# Tuning a minibinder against a MarR-type protein

Target, an HTH marR-type domain-containing protein from the Terrabacteria group: MKNKNIAEQINRAIEDIWIILEKKERAYMNIRLNNQQYVLLTLIIRHPFSSPTELAEKMGITKSAVSQQLAKFEKDGYIIRKQQIEDKRTFSIELGEKGLLYKNEMEAFYQQISEKYHVNLSSKELINILSAVQKLRELLE

Starting minibinder, 79 residues: METLLEVIKRKGFSEEATKQFLKLYKKGEGNEKFQKAFVEVVAKYNNASSIIFGLQYAFRKNKVQVLKSELKELYRALQ

Predicted starting complex, target first:
Amino acid sequence: MKNKNIAEQINRAIEDIWIILEKKERAYMNIRLNNQQYVLLTLIIRHPFSSPTELAEKMGITKSAVSQQLAKFEKDGYIIRKQQIEDKRTFSIELGEKGLLYKNEMEAFYQQISEKYHVNLSSKELINILSAVQKLRELLE
Amino acid sequence: METLLEVIKRKGFSEEATKQFLKLYKKGEGNEKFQKAFVEVVAKYNNASSIIFGLQYAFRKNKVQVLKSELKELYRALQ
Repeated sequence: MKNKNIAEQINRAIEDIWIILEKKERAYMNIRLNNQQYVLLTLIIRHPFSSPTELAEKMGITKSAVSQQLAKFEKDGYIIRKQQIEDKRTFSIELGEKGLLYKNEMEAFYQQISEKYHVNLSSKELINILSAVQKLRELLE
Repeated sequence: METLLEVIKRKGFSEEATKQFLKLYKKGEGNEKFQKAFVEVVAKYNNASSIIFGLQYAFRKNKVQVLKSELKELYRALQ
């Protein structure tokens, strides 16, 4: 009973942090994306060699939905779809100029957040939090 | 203006990453705009993904050919 309550509190805390970060990002960022666009572009940025199929799997949506969003990102200058010299049947996803600007803004935003962690938490606290979060990620993968 | 080797040394990249940077840099030998852009990317970014996207842009903008496999080798070396 008591341990079940703590697990629910963890879920609530993660949601609260997500809401707080979204609000701070919205105030900081010049570029605004809806939730699905944000997740897709974040996955592209973190995994520079991802295929549309891999992105769809990570997002839990259809390849067609990913392809539609990639087309919008390309039209708006966030990405470039480049035919591969090694295999002309495939393309790679690269960041366009707007995608690079967005990535730089996002990195600057998260650097400010990391500075808050660094200033306000001991190294031991940081290590313990990181370890706990990594355990949760592994359980949910 | 910093040279590529000066940037690599200052930022403490591994020996393997240094080898991959030099290999990629040579693909644009004689292209001063590419070489400048390449060094600026390596100087500006600290994480592997940002370096890859920045270098992809430098290659693309300056019309210097690069293979996905070559960039993947650098990415592995930066991990």

The target site includes a hydrophobic patch (Ile44, Ile45, Pro48, Phe49), strands bearing Ile80, Glu94 and Leu95, a loop with Ile85 and Glu86, and a helix presenting Glu97, Leu100, Lys103 and Glu107. The binder meets it with helices 4 and 5 and nearby loops. All structures and outcomes here are computed predictions, not assay results.

Each trial applies swaps to the working design, the best so far, and is judged against it.

## Trial 1

Problem: Binder loop residue Tyr45 hydrogen-bonds to target Asn104, while Tyr75 in helix 5 rests on target Pro48 and Phe49. Would Tyr45→His + Tyr75→Val disrupt binding?

Solution: Yes, predicted binding weakens, so the working design stays. His45 only grazes target Asn104, and Val75 keeps Phe49 but loses Pro48. Valine may be too small to cover that patch, though neither swap is tested alone.

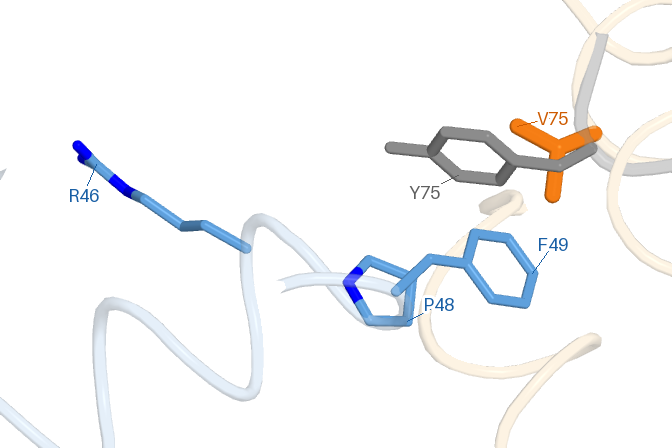
Tyr75→Val beside target Arg46, Pro48 and Phe49, with the old side chain gray, the new one orange and target residues blue. Throughout, dashed lines are the polar contacts of just the one model drawn; only those that persist from model to model count as bonds in the text.

## Trial 2

Problem: Binder Phe53 in helix 4 contacts target Ile44, Ile45, Pro48, Glu94 and Leu95. Lys68 in helix 5 touches target Phe49 and Gln84, and its backbone hydrogen-bonds to Glu86. Which way does Phe53→His + Lys68→Gln shift affinity?

Solution: Upward; predicted affinity rises, and both swaps are kept. His53 hydrogen-bonds to the target backbone at Ile44 and Ile45 while nestling against Ile45, Pro48, Leu95 and Lys103. Gln68 retains the Phe49 and Glu86 contacts. Elsewhere, binder Ser49 gains packing against target Arg46, and binder Ser50 loses its bond to Lys103. A ring that both packs and satisfies backbone polar groups plausibly helps, but the credit belongs to the pair.

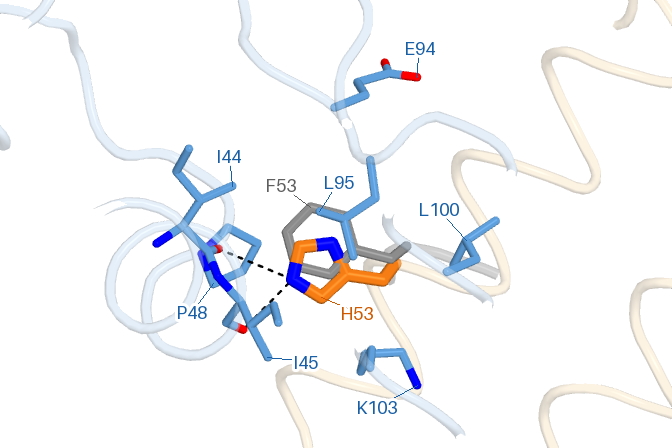
Phe53→His among target Ile44, Ile45, Pro48, Leu95 and Lys103.

## Trial 3

Problem: In binder helix 5, Gln68 touches target Phe49, and both it and Ser69 hydrogen-bond to target Glu86. Is the binder improved by Gln68→Arg + Ser69→Lys?

Solution: It appears not; predicted binding worsens greatly, and the swaps are dropped. No reliable pose emerges, so new contacts are unknown. Serine bonds to Glu86 through both backbone and hydroxyl, a close fit that lysine may not reproduce despite its complementary charge.

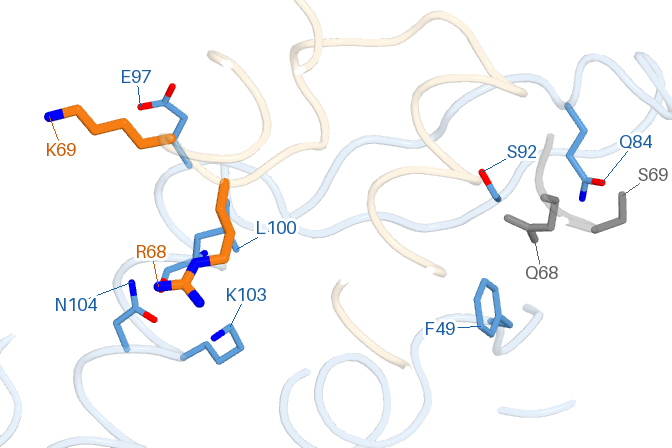
Gln68→Arg + Ser69→Lys laid onto the earlier pose, with target residues including Phe49, Gln84 and Ser92.

## Trial 4

Problem: Binder loop residue Leu67 lies against target Ile85 and Glu86, and Lys72 in helix 5 against target Phe49. Would Leu67→Phe + Lys72→Leu disrupt binding?

Solution: Yes, modelled binding suffers badly, and neither swap is kept. The binder cannot be placed with confidence. Phenylalanine might crowd the target loop, or leucine might lack lysine's reach.

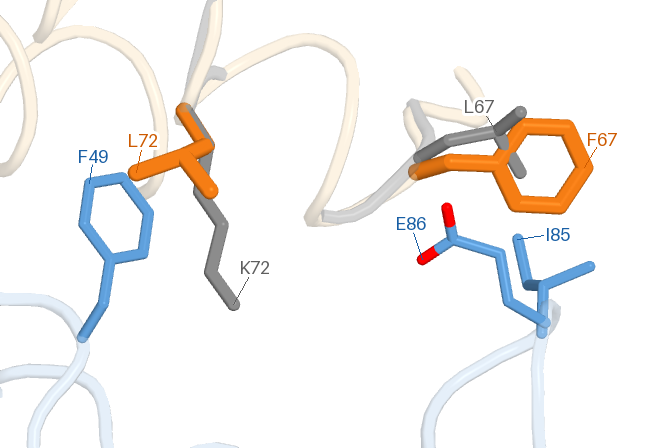
Leu67→Phe + Lys72→Leu overlaid on the earlier pose, near target Phe49, Ile85 and Glu86.

## Trial 5

Problem: In binder helix 4, Gln56 touches target Glu94. Arg60 forms a salt bridge with that glutamate, leans on target Ile80 and hydrogen-bonds to the Leu95 backbone. Which way does Gln56→Glu + Arg60→Leu move affinity?

Solution: Sharply downward in the prediction, so the working design stands. There is no dependable pose to inspect, but removing a positive partner for Glu94 while adding a negative neighbour is probably unfavorable.

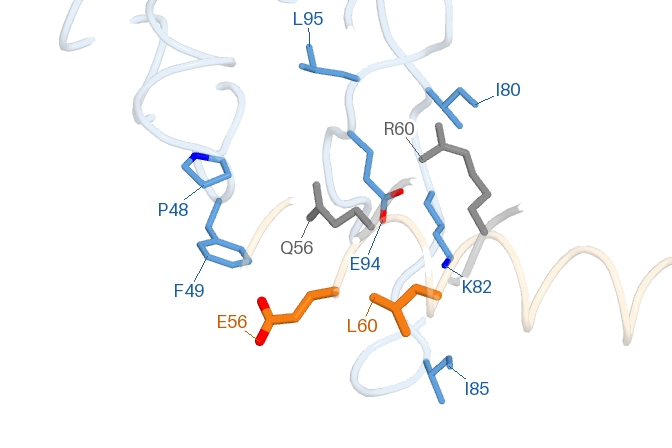
Gln56→Glu + Arg60→Leu on the earlier pose, near target Ile80, Glu94 and Leu95.

## Trial 6

Problem: Binder Arg60 engages target Ile80, Glu94 and Leu95, while binder Leu67 meets Ile85 and Glu86. Is the design improved by Arg60→Leu + Leu67→Ala?

Solution: It appears not; computed binding is far weaker, and the pair is discarded. The pose is uncertain. Leucine cannot supply arginine's charge or hydrogen bonds, a likely cost, though trimming position 67 may contribute.

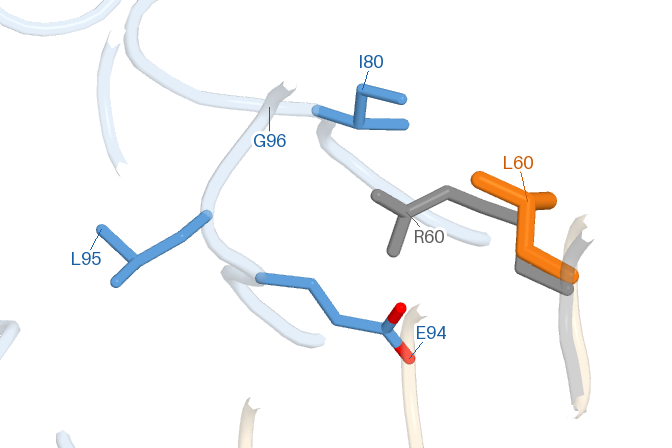
Arg60→Leu superimposed on the earlier pose, beside target Ile80, Glu94, Leu95 and Gly96.

## Trial 7

Problem: Binder Leu67 contacts target Ile85 and Glu86, and binder Tyr75 covers Pro48 and Phe49. Would Leu67→Phe + Tyr75→Arg disrupt binding?

Solution: Yes, severe disruption is predicted, and both swaps are dropped. No trustworthy pose shows why. Arginine may suit the hydrophobic patch poorly, and phenylalanine at 67, shared with trial 4, is also suspect.

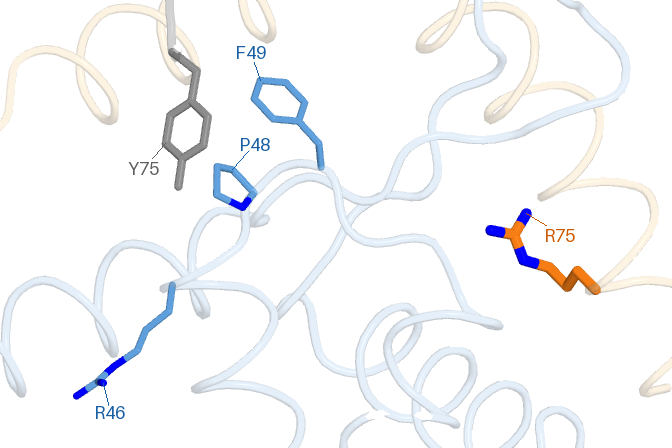
Tyr75→Arg laid onto the earlier pose, near target Arg46, Pro48 and Phe49.

## Trial 8

Problem: Binder Ile52 in helix 4 sits on target Pro48 and Phe49, and Leu71 in helix 5 touches the same Phe49. Which way does Ile52→Tyr + Leu71→Ala shift affinity?

Solution: Downward; predicted affinity drops, so the working design stays. Both new residues keep their partners, but nearby hydrogen bonds rearrange. Binder Ser49 switches from the backbone of target Arg46 to that of Ile45, and binder His53 loses Ile44. Binder Ser50 and Gln56 gain bonds to target Lys103 and Glu94, respectively. The altered bulk may nudge helix 4 out of place.

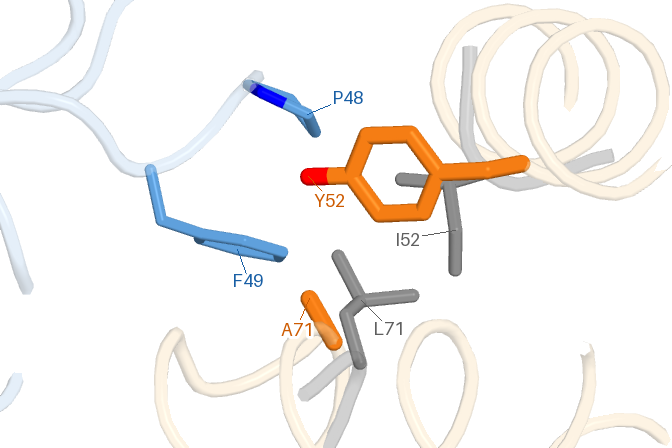
Ile52→Tyr + Leu71→Ala beside target Pro48 and Phe49.

## Trial 9

Problem: In the binder's loops, Tyr45 hydrogen-bonds to target Asn104, and Leu67 touches target Ile85 and Glu86. Is the binder improved by Tyr45→Ser + Leu67→Pro?

Solution: It appears so; predicted binding strengthens, and both swaps join the working design. Ser45 makes no lasting target contact, Pro67 rests on target Glu86, and binder Ser50 regains its bond to Lys103. Proline may stiffen the loop just before the binder backbone groups that bond to Glu86, though its effect is not isolated. The Asn104 bond looks dispensable.

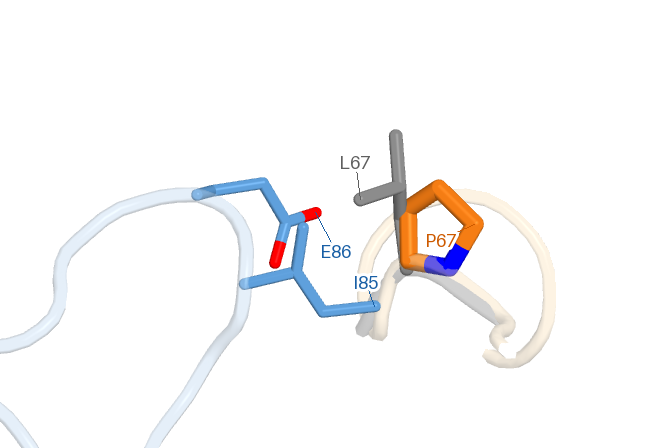
Leu67→Pro beside target Ile85 and Glu86.

## Trial 10

Problem: Binder Gln68 and Leu71 both touch target Phe49, and Gln68 now hydrogen-bonds to target Ser92 as well as Glu86. Would Gln68→Arg + Leu71→Lys disrupt binding?

Solution: No, predicted binding looks about the same, and the working design is retained. Arg68 loses target Ser92 but touches Gln84 and bonds to the Phe49 backbone. Lys71 still lies against Phe49 and adds a salt bridge with target Glu94. Gains and losses may cancel. Tolerance of Arg68 here casts suspicion on Ser69→Lys in trial 3, although the backgrounds differ.

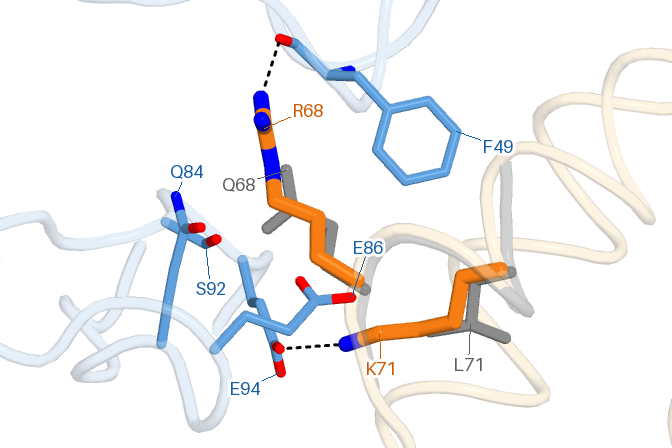
Gln68→Arg + Leu71→Lys among target Phe49, Gln84, Glu86, Ser92 and Glu94.

## Trial 11

Problem: In binder helix 4, Ser49 touches target Arg46 and Pro48 and bonds to the Arg46 backbone. Tyr57 hydrogen-bonds to target Glu97 and lies against it and Leu100. Which way does Ser49→Met + Tyr57→Ala move affinity?

Solution: Downward; affinity is expected to fall, and the swaps are dropped. Met49 keeps only packing against Arg46, Ala57 scarcely reaches Leu100, and binder His53 loses its bond to target Ile44. Lost hydrogen bonds and packing along the helix probably explain the decline.

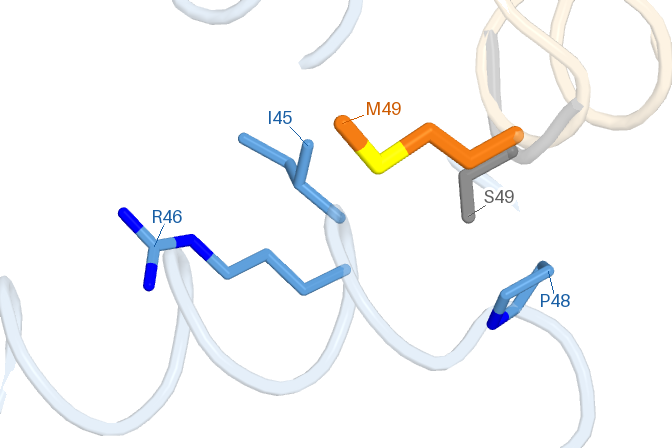
Ser49→Met near target Ile45, Arg46 and Pro48.

## Trial 12

Problem: Binder Ser50 in helix 4 hydrogen-bonds to target Lys103 and Glu107, while binder Leu71 touches Phe49. Is the design improved by Ser50→Arg + Leu71→Val?

Solution: It appears not; modelled binding is much worse, and neither swap stays. Arg50 forms a salt bridge with Glu107 but loses Lys103, Val71 still touches Phe49, and binder His53 loses its bond to target Ile44. A small hydroxyl can serve both opposite charges, whereas arginine may crowd the site.

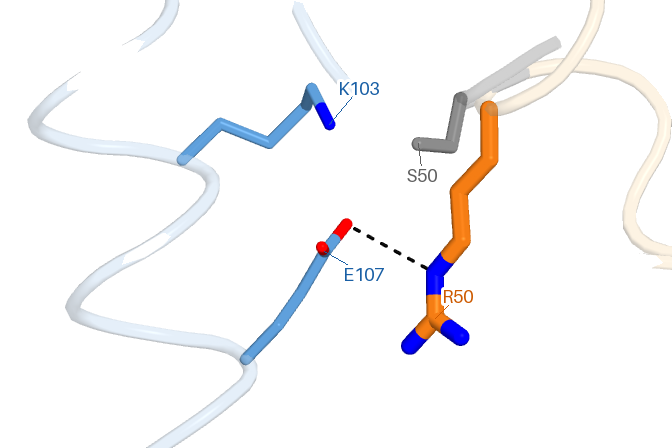
Ser50→Arg beside target Lys103 and Glu107.

## Trial 13

Problem: In binder helix 4, Arg60 engages target Ile80, Glu94 and Leu95, while Lys61 just brushes target Glu97. Would Arg60→Ala + Lys61→Ser disrupt binding?

Solution: Yes, computed binding weakens, so the working design stands. Ala60 merely grazes target Lys82, Ser61 has no stable partner, and binder Tyr57 loses its hold on Glu97. Losing arginine's interactions is the likelier cause, consistent with trials 5 and 6.

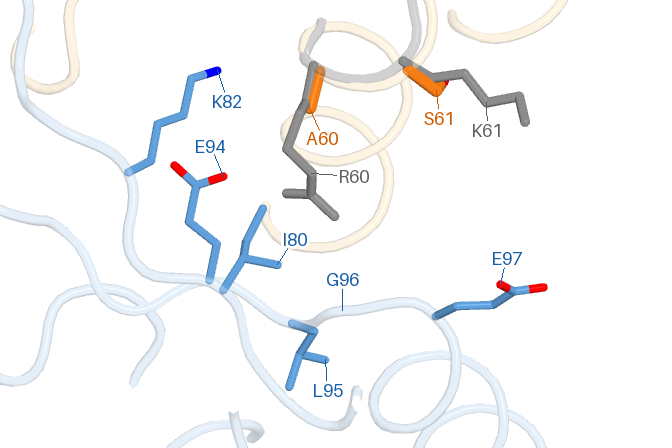
Arg60→Ala + Lys61→Ser near target Ile80, Lys82, Glu94, Leu95 and Glu97.

## Trial 14

Problem: Binder Ser50 bonds to target Lys103 and Glu107, and binder Gln68 contacts Phe49, Glu86 and Ser92. Which way does Ser50→Arg + Gln68→Ser shift affinity?

Solution: Downward; predicted affinity drops, and the pair is set aside. Arg50 again pairs with Glu107 alone, and Ser68 keeps only the backbone bond to Glu86. Either change could hurt. The steeper fall in trial 12 suggests that, alongside Arg50, valine at 71 costs more than serine at 68.

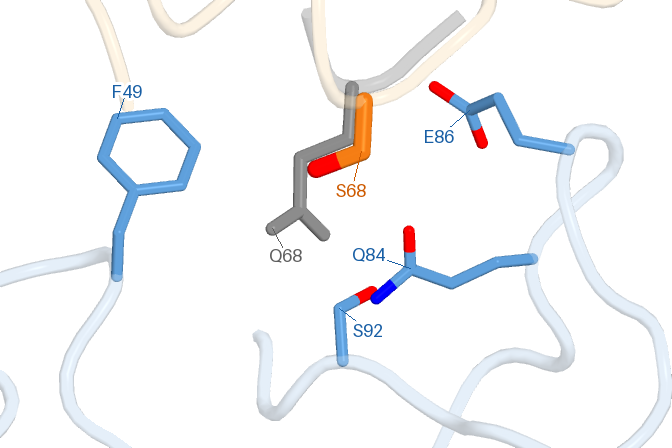
Gln68→Ser among target Phe49, Gln84, Glu86 and Ser92.

## Trial 15

Problem: Binder His53 bonds to the target backbone at Ile44 and Ile45 amid largely hydrophobic neighbours, and binder Gln56 touches Glu94. Is the binder improved by His53→Lys + Gln56→Lys?

Solution: It appears not; predicted binding deteriorates sharply, and both swaps are dropped. No convincing pose remains. Lysine at 53 probably cannot mimic the ring's packing and bonding geometry, and may repel target Lys103.

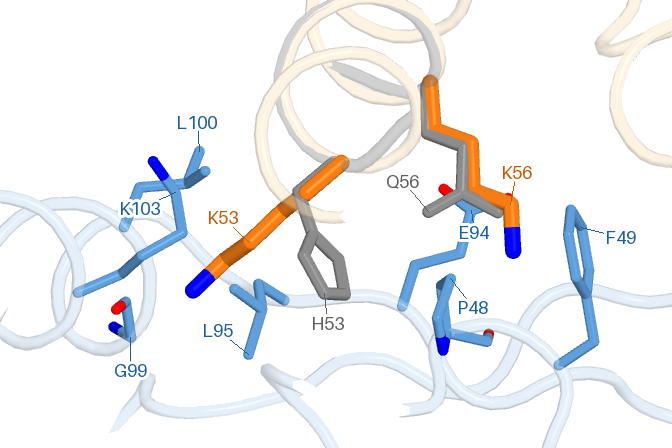
His53→Lys + Gln56→Lys on the earlier pose, near target Pro48, Glu94, Leu95 and Lys103.

## Trial 16

Problem: In a binder loop, Gln65 rests on target Ile85, which neighbouring Val66 only skims. Would Gln65→Arg + Val66→Arg disrupt binding?

Solution: Yes, modelled binding weakens, and the working design stays. Arg65 hardly contacts Ile85. Arg66 forms a salt bridge with target Glu94 but sits near target Lys82, so repulsion and lost packing may outweigh the gain.

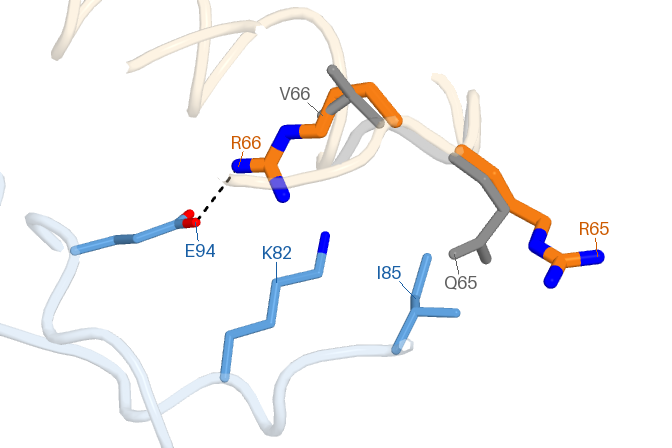
Gln65→Arg + Val66→Arg beside target Lys82, Ile85 and Glu94.

## Trial 17

Problem: Binder Ser50 bonds to target Lys103 and Glu107, and binder Tyr75 covers Pro48 and Phe49. Which way does Ser50→Tyr + Tyr75→Gln move affinity?

Solution: Steeply downward in the prediction, so neither swap is kept. Tyr50 presses against target Ile45, Lys103 and Glu107 without serine's hydrogen bonds, and Gln75 loses Pro48. Binder Gln65 and Gln68 lose their packing against Ile85 and Phe49, respectively. New bonds from binder Ser45 to Glu107 and Gln68 to Glu94 apparently cannot compensate.

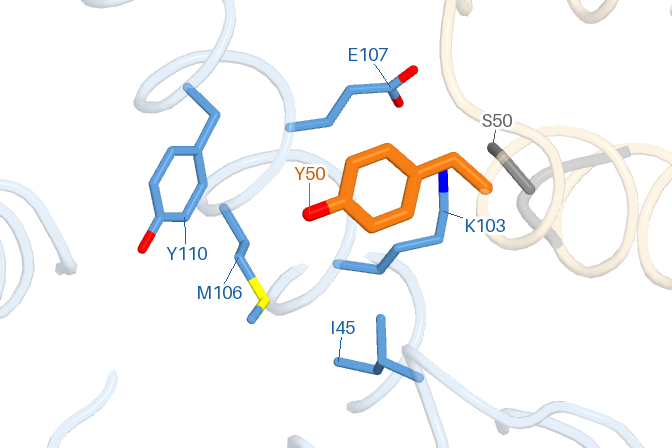
Ser50→Tyr among target Ile45, Lys103, Met106, Glu107 and Tyr110.

## The resulting design

The best design comes from trial 9 and carries Tyr45→Ser + Phe53→His + Leu67→Pro + Lys68→Gln. It is predicted to bind far better than the start, with a confidently modelled interface.

Final sequence: METLLEVIKRKGFSEEATKQFLKLYKKGEGNEKFQKAFVEVVAKSNNASSIIHGLQYAFRKNKVQVPQSELKELYRALQ

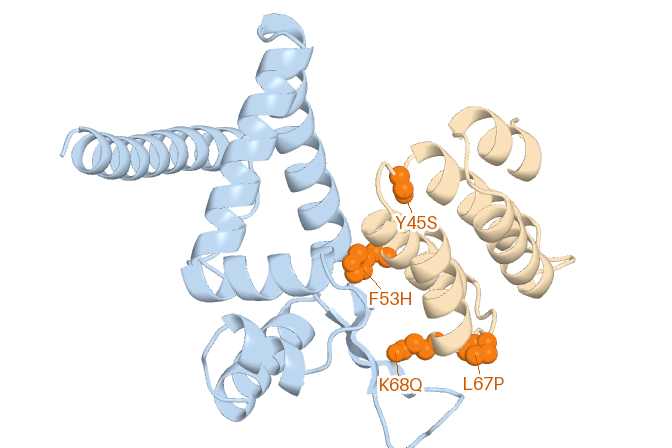
The whole final complex, with the target pale blue, the binder pale orange and side chains that differ from the start as orange spheres.

## What this target wants

Because swaps come in pairs, preferences at single positions are inferences. On binder helix 4, the predictions favor small hydrogen-bonding residues at 49 and 50, isoleucine at 52 against target Pro48 and Phe49, and histidine at 53 to bond with the target backbone. They also favor tyrosine at 57 for target Glu97 and Leu100, and neutral glutamine at 56 with arginine at 60 around target Glu94.

Further along the binder, they favor glutamine at 65 against target Ile85, then proline, glutamine and serine at 67 to 69 against target Glu86. Target Phe49 appears to want side chains with enough nonpolar length at 71 and 72, and a tyrosine at 75 that also reaches Pro48. Binder position 45 needs no target contact.

The predictions disfavor bulk at binder position 50, lysine at 53 or 69, phenylalanine at 67, and removal of Arg60 or Tyr75. They give no reward for a new salt bridge that comes at the expense of existing packing and hydrogen bonds.